# Fitting an antibody to a DUF6318 domain

A surface that mixes acidic side chains with hydrophobic ones poses a chemical problem: a binder must cover the greasy patches without stranding the carboxylates, which give up water reluctantly. The site considered here, on a DUF6318 domain-containing protein from Actinomycetota, is such a surface. All structures and changes in binding below are computed predictions, not measurements.

Target sequence: MTETPWPTAVVSAPPSPSPTPTVTPEEELLAQTPENARGEDFASATQFSRFFFAMYPDLFASDGDTQLFEYLTGENCGFCENAVASVAETRELDAYSVGGDVTFPDVLARGGLQDDGYWYVADRFQAAATETFGPDGELLDAALAYSGEVRFRLEYLDDHWRVDEIDLEFDDA

Starting antibody Fv: VH: QVQLKQSDAELVKPGASVKISCKASGYIPIFESIHWVKQKPEQGLDWIGYIQLMPGVTKYNEKFKDKVTLTADKSSSTASMHLNSLTSEDSAVYFCKRGPLPSRYWGQGTTLTVSS VL: DILMTQSHKFMSTSVGDRVSITCKASQDVTKSLAWYQQKPGRSPKVLIYSASRRYTGVPDRFTGSGSGTDFTLTISNVQSEDLTDYFCQQLDNDTITFGVGTKLELK

The two are predicted to dock like this:
Amino acid sequence: MTETPWPTAVVSAPPSPSPTPTVTPEEELLAQTPENARGEDFASATQFSRFFFAMYPDLFASDGDTQLFEYLTGENCGFCENAVASVAETRELDAYSVGGDVTFPDVLARGGLQDDGYWYVADRFQAAATETFGPDGELLDAALAYSGEVRFRLEYLDDHWRVDEIDLEFDDA
Amino acid sequence: QVQLKQSDAELVKPGASVKISCKASGYIPIFESIHWVKQKPEQGLDWIGYIQLMPGVTKYNEKFKDKVTLTADKSSSTASMHLNSLTSEDSAVYFCKRGPLPSRYWGQGTTLTVSS
Amino acid sequence: DILMTQSHKFMSTSVGDRVSITCKASQDVTKSLAWYQQKPGRSPKVLIYSASRRYTGVPDRFTGSGSGTDFTLTISNVQSEDLTDYFCQQLDNDTITFGVGTKLELK
């Protein structure tokens, strides 16, 4: 949604024609995030981290892309780099994945703002099994369901969240 | 480009145990599986099973379930295959491979010779 | 489990010829079938995946065909470096099965 700065108050001289505001590519990407994930507070940080982590299986879908995922990550996220590389490998084969839906069984995550200026979110998750298919629907790969704890280090920049680092701890098999 | 490097050839006596390792270099997706394959001389390839490097979830071909134990060390990105109670039937080249996806390279193979 | 059968363990050919190597599955595997080349002392190298799709960098002379149970790898204009072993592989869920292999030899 774009806002136009028109018009000014009646008692001023009529303004010169203003250019119509355009939505930047960055604004279009950020508009895809949930509204309840945009504030600078722990509840929003939790909703952002859940949105971000749940995006992972969608990156591998036949119509998936990594633009929002990459935009929301900083330079230090090894998990994020590995995810993008994995998507690229899948695309090389014209393959796609289904499944992997992530759920968060706990009502509340744990964490908050720390003295280092970062926000920390620790949350339990479950992820469904995945299957990877070639373009004719033939099975190429499968991975089992899993669960564990995801831990985020987040920063709040320019009115939005960015993932600085992700750490995962898996439940025993 | 992820490369898999396997441990050196082994010459062992019957009844012993052996550990064959497979170390990944480069970035590996956290959910990547390492598959193990046996190839006896002049014979085809026999799938042993896999281990998902994180969290260490395994699946075995029933044929190998009592012979093989698969482990992973996430800190070193190394998968290992332990074979117990060795006999001459275990003499083979053993390969590791990233997942079943065809785009991924195999390890170079580790020759195991079981000889009295 | 699915059994993969390669009916010819050895096939003779000459440089420049066309040869076809077959693989038969004991049940329908759709197009979940790959072909590998293996040189002596080396690990397998993928040629074809999804029954008919050439992997990146594989020469056009390698062609895969088939679906269901019957699959063929065809090598046109055989080169001397092609005189080696060829295996089929299928994936059934997360279980892998291989054919026994076909060795292509100089006539």

Numbering runs sequentially along each chain, with antibody residues marked VH or VL. The starting Fv, which has no reliably modelled position on the target, is the first working design.

## VH Y27N and VH L101F

The predicted outcome of VH Y27N with VH L101F is essentially no change in target engagement. CDR-H1 loses an aromatic ring and CDR-H3 gains one, but the Fv's placement remains uncertain, so there are no contacts to interpret. Neither mutation is kept.

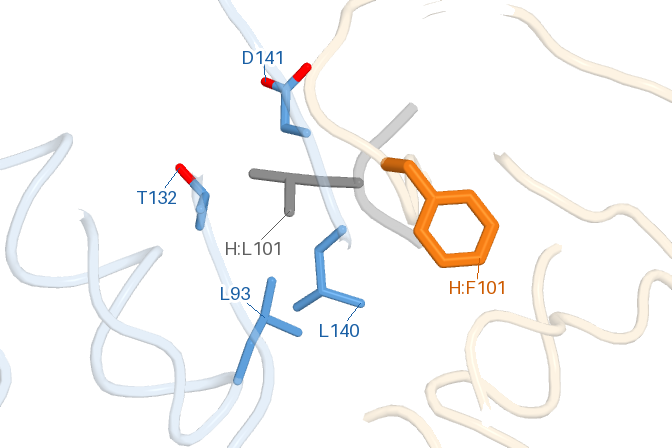
VH L101F with target L93, T132, L140 and D141, showing the old side chain in gray, the new one in orange and the target in blue. Each close-up shows one of several predicted models, with close polar atoms joined by dashes; the text follows the consensus of the predictions, so the two can differ.

## VH F31K

Taken alone, VH F31K is predicted to bind far more tightly than the working design. The Fv now settles into a defined position, with this CDR-H1 lysine against target T130 and A143. Its flexible hydrocarbon stem and positive tip may suit an acidic target better than a rigid ring, although it forms no salt bridge. This becomes the working design.

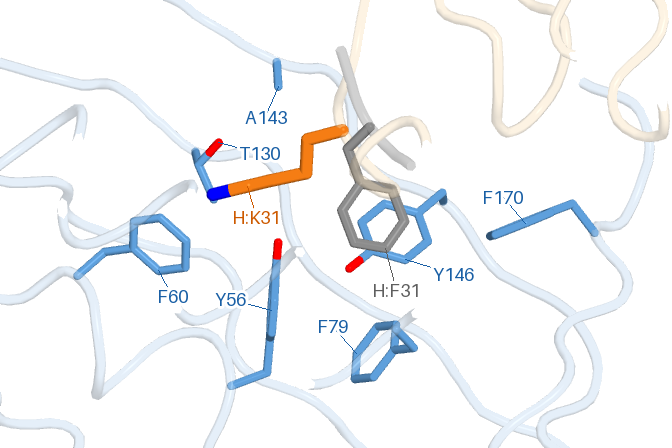
VH F31K with target residues including Y56, F60, T130 and A143.

## VL L91I

The predicted change in binding for VL L91I is a decrease. In CDR-L3, leucine lies against target L139, L140 and D141, whereas isoleucine holds only L140. Contacts from VH to target L144 and L93 also disappear. The two side chains are isomers, so shape is the likely cause: isoleucine branches closer to the backbone. Leucine stays.

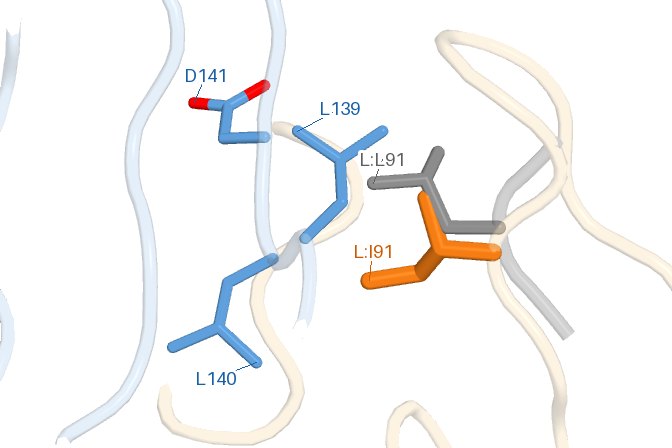
VL L91I with target L139, L140 and D141.

## VH P29D

In the model, VH P29D looks like an upgrade in binding. The CDR-H1 proline only grazes target S86, while aspartate rests against S86 and Y56 and hydrogen-bonds to Y56. Nearby, VH Y27 gains contact with target A85 and a hydrogen bond to E89, and the VH I28 backbone bonds to target N82. Contacts with target A143 and L144 are lost, but releasing proline's constraint plausibly lets the loop seat better along the helix. The mutation joins the working design.

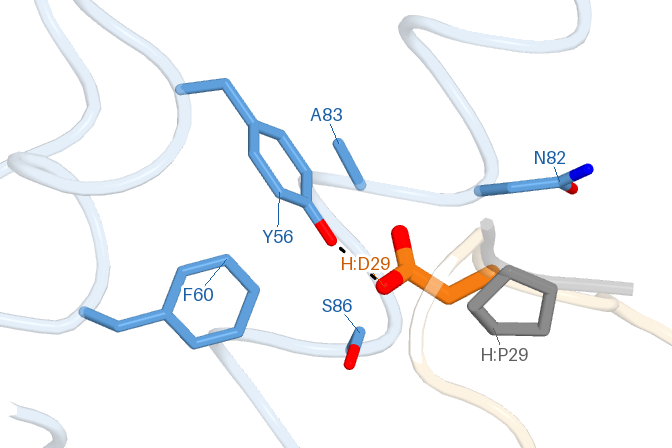
VH P29D with target Y56, F60, N82, A83 and S86.

## VH K31S

If VH K31S is tested, it is expected to come out far behind the working design. Lysine now lies against target Y56 and T130, while serine scarcely reaches Y56. Across the interface, VL K31 also loses contact with target E138. Serine probably lacks the necessary length, though the earlier phenylalanine shows that bulk alone is insufficient. Lysine stays.

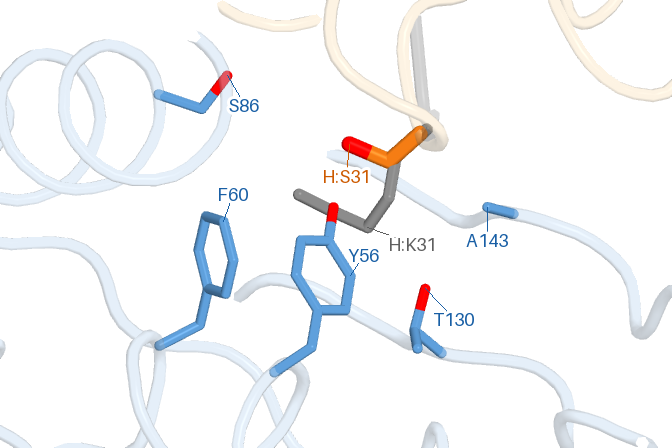
VH K31S with target residues including Y56, F60 and T130.

## VL L91E

By the model's reckoning, VL L91E is a weaker binder than the working design. Leucine's packing along target L139 to D141 gives way to a carboxylate close to that of D141. Lost packing and repulsion likely outweigh new VH contacts with target N82 and L140, and the mutation is dropped.

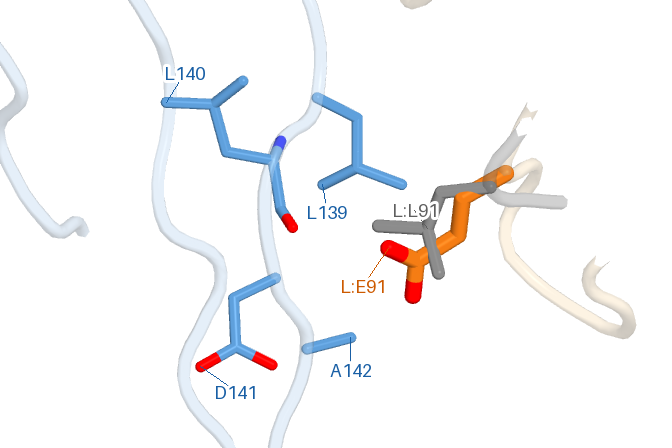
VL L91E with target L139, L140, D141 and A142.

## VH L101A

The predicted outcome of VH L101A is a loss of engagement. This CDR-H3 leucine contacts target L93, L140 and D141, and its backbone hydrogen-bonds to that of L140. Alanine preserves the bond but none of the packing, suggesting that the side chain contributes in its own right. Leucine is retained.

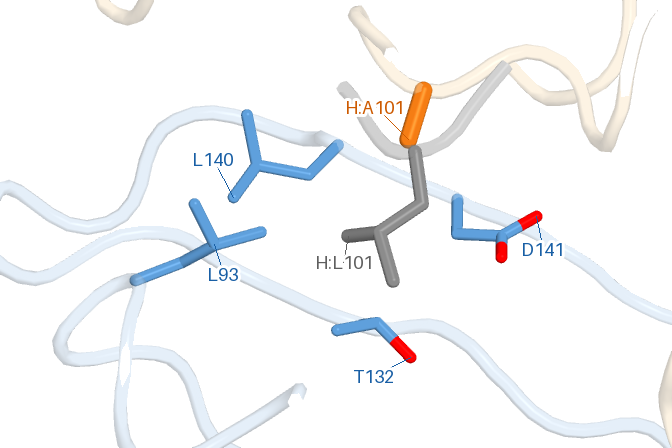
VH L101A with target L93, T132, L140 and D141.

## VL N93T

On its own, VL N93T is predicted to bind about as tightly as the working design. The CDR-L3 asparagine brushes target E131, L139 and A142, and threonine brushes the first two. With such marginal contact, little seems to ride on which small polar residue sits here. The working design is unchanged.

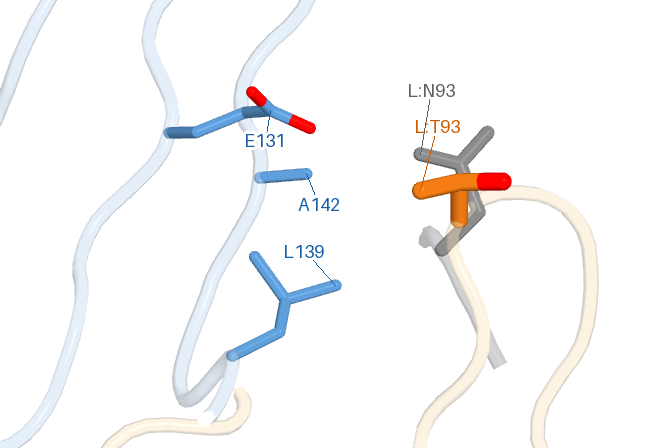
VL N93T with target E131, L139 and A142.

## VL R53G

For VL R53G, the computed change in binding is a large decrease. The CDR-L2 arginine forms a salt bridge with target D94 and leans on P135. Glycine makes no lasting contact, so the likely cost is losing a charge pair and its supporting packing together. Arginine stays.

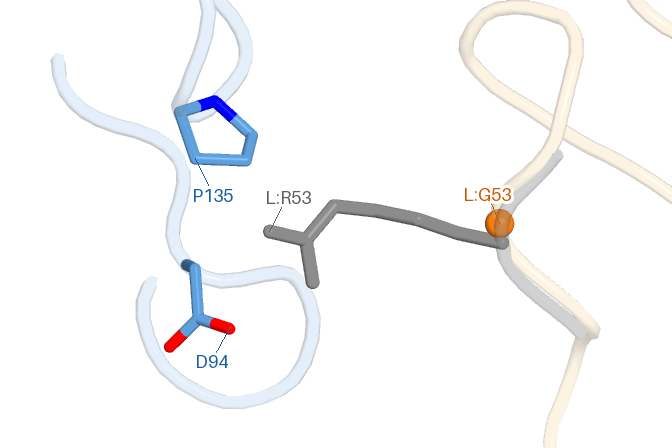
VL R53G with target D94 and P135.

## VL Y49D

Once modelled, VL Y49D looks like a downgrade. This framework tyrosine covers target L93 and hydrogen-bonds to its backbone, whereas aspartate hardly meets it. VL R53 takes over both interactions but leaves target P135, and VH K31 gains a hydrogen bond to target S97. These adjustments apparently cannot make up for the ring, so tyrosine is kept.

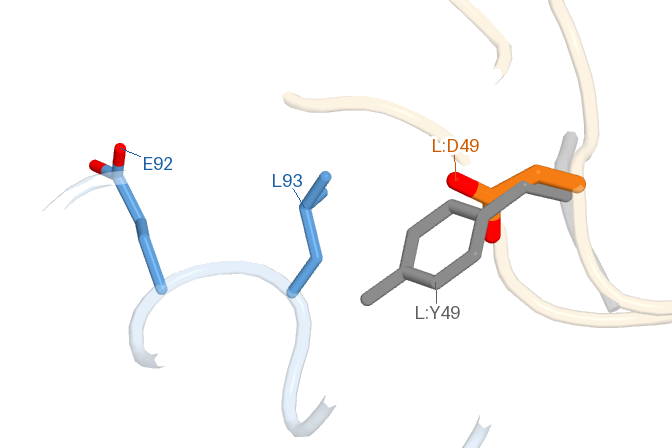
VL Y49D with target E92 and L93.

## VH K31H and VH P100L

Tested together, VH K31H and VH P100L are expected to fall behind the working design. Histidine keeps lysine's contacts with target Y56 and T130 and adds A143. In CDR-H3, leucine meets target D141 as proline does, although VL L91 loses its own contact there. The contacts do not clearly explain the decline, and neither mutation can be singled out. Both are dropped.

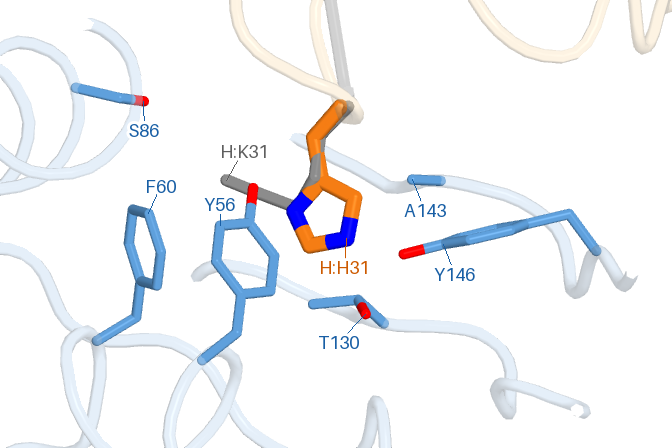
VH K31H with target residues including Y56, T130 and A143.

## VH P55G and VL K31Y

The model rates VH P55G with VL K31Y a weaker binder than the working design. In CDR-H2, proline sits against target Y146 and F170, while glycine only skims F170 and A173. In CDR-L1, tyrosine keeps lysine's contact with target E138 but loses the salt bridge to D136. Either loss could be responsible, despite a new hydrogen bond from VH K31 to target Y56. Neither mutation is carried forward.

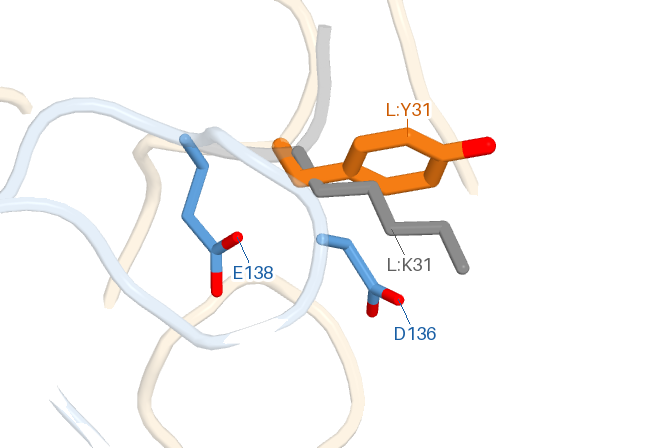
VL K31Y with target D136 and E138.

## VH R104W

The predicted outcome of VH R104W is no real change in engagement. Neither side chain makes a persistent target contact from this CDR-H3 position, which probably explains why so different a residue is tolerated. Arginine remains.

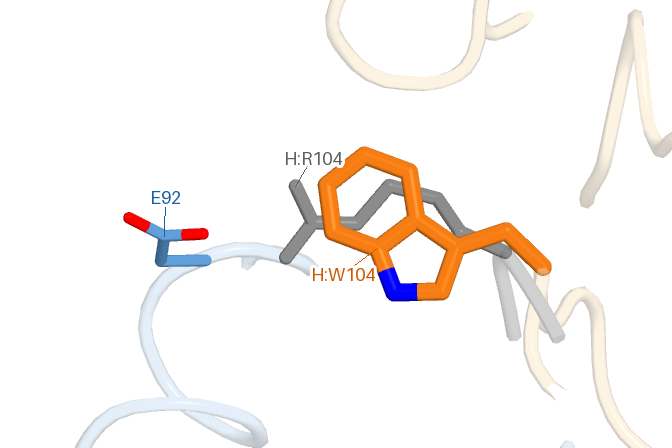
VH R104W with target E92.

## VH Q52V

By itself, VH Q52V is expected to bind less tightly than the working design. The CDR-H2 glutamine lightly touches target A143 and L144, and valine reaches neither. VH P55 also loses target Y146, and VH V57 loses target L144, so glutamine may help position its whole loop. It is retained.

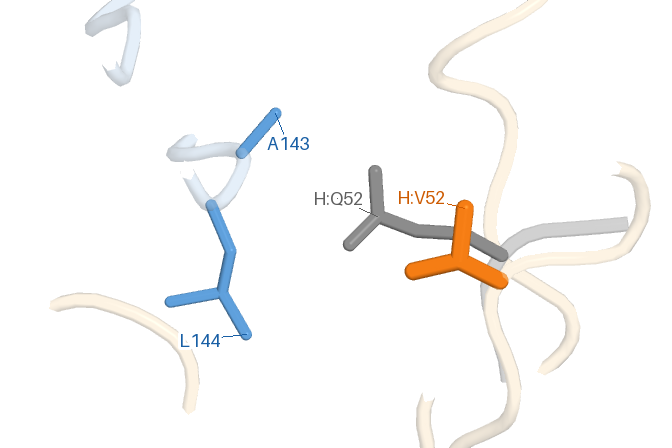
VH Q52V with target A143 and L144.

## VH M54L and VH P100G

The predicted change in binding for VH M54L with VH P100G is an increase. In CDR-H2, leucine contacts target F170 just as methionine does. In CDR-H3, glycine trades proline's packing for a backbone hydrogen bond to target D141, plausibly because it has the amide hydrogen and flexibility that proline lacks. VH R104 now forms a salt bridge with target E89, while VH Y27 and D29 gain packing on target E89 and N82, respectively. Credit cannot be divided between the mutations, and both are kept.

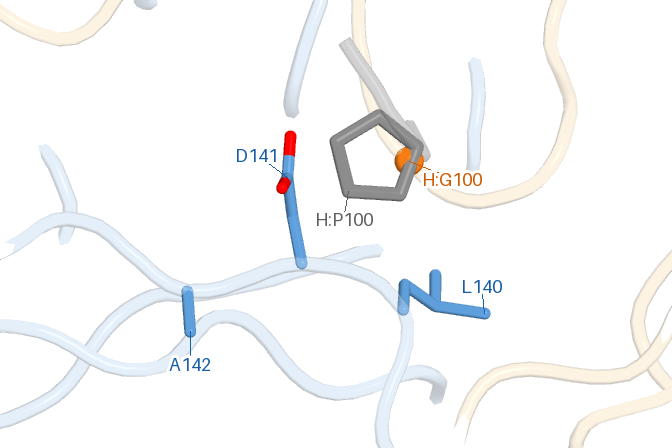
VH P100G with target L140, D141 and A142.

## What this target wants from a binder

The best design carries VH P29D, F31K, M54L and P100G, with VL unchanged. It has a confidently modelled interface and is predicted to bind far better than the start.

Final sequence: VH: QVQLKQSDAELVKPGASVKISCKASGYIDIKESIHWVKQKPEQGLDWIGYIQLLPGVTKYNEKFKDKVTLTADKSSSTASMHLNSLTSEDSAVYFCKRGGLPSRYWGQGTTLTVSS VL: DILMTQSHKFMSTSVGDRVSITCKASQDVTKSLAWYQQKPGRSPKVLIYSASRRYTGVPDRFTGSGSGTDFTLTISNVQSEDLTDYFCQQLDNDTITFGVGTKLELK

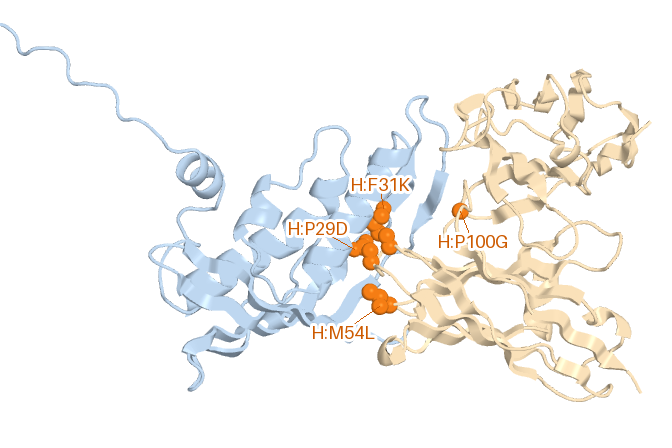
The final complex, with the target in pale blue, the binder in pale orange and side chains that differ from the start as orange spheres.

In CDR-H1, the predictions favor a hydrogen-bonding aspartate at VH 29, facing target Y56, and a long, flexible lysine at VH 31, which ends up against target F60. They also favor positive partners for target acids, especially VL R53 for D94. In the final complex, VL K31 pairs with target D136, and VH R98 and R104 with target E89.

Hydrophobic patches call for well-fitted cover: leucines at VL 91 and VH 101 around target L140, and tyrosine at VL 49 over target L93. VH I30, L54 and P55 surround target F170, though none is tested alone. Glutamine at VH 52 and glycine at VH 100 supply hydrogen bonds to target L144 and D141.

The predictions argue against shortening the side chains at VH 31, 52 and 101 or VL 49 and 53, moving the branch point at VL 91, or placing another carboxylate beside target D141.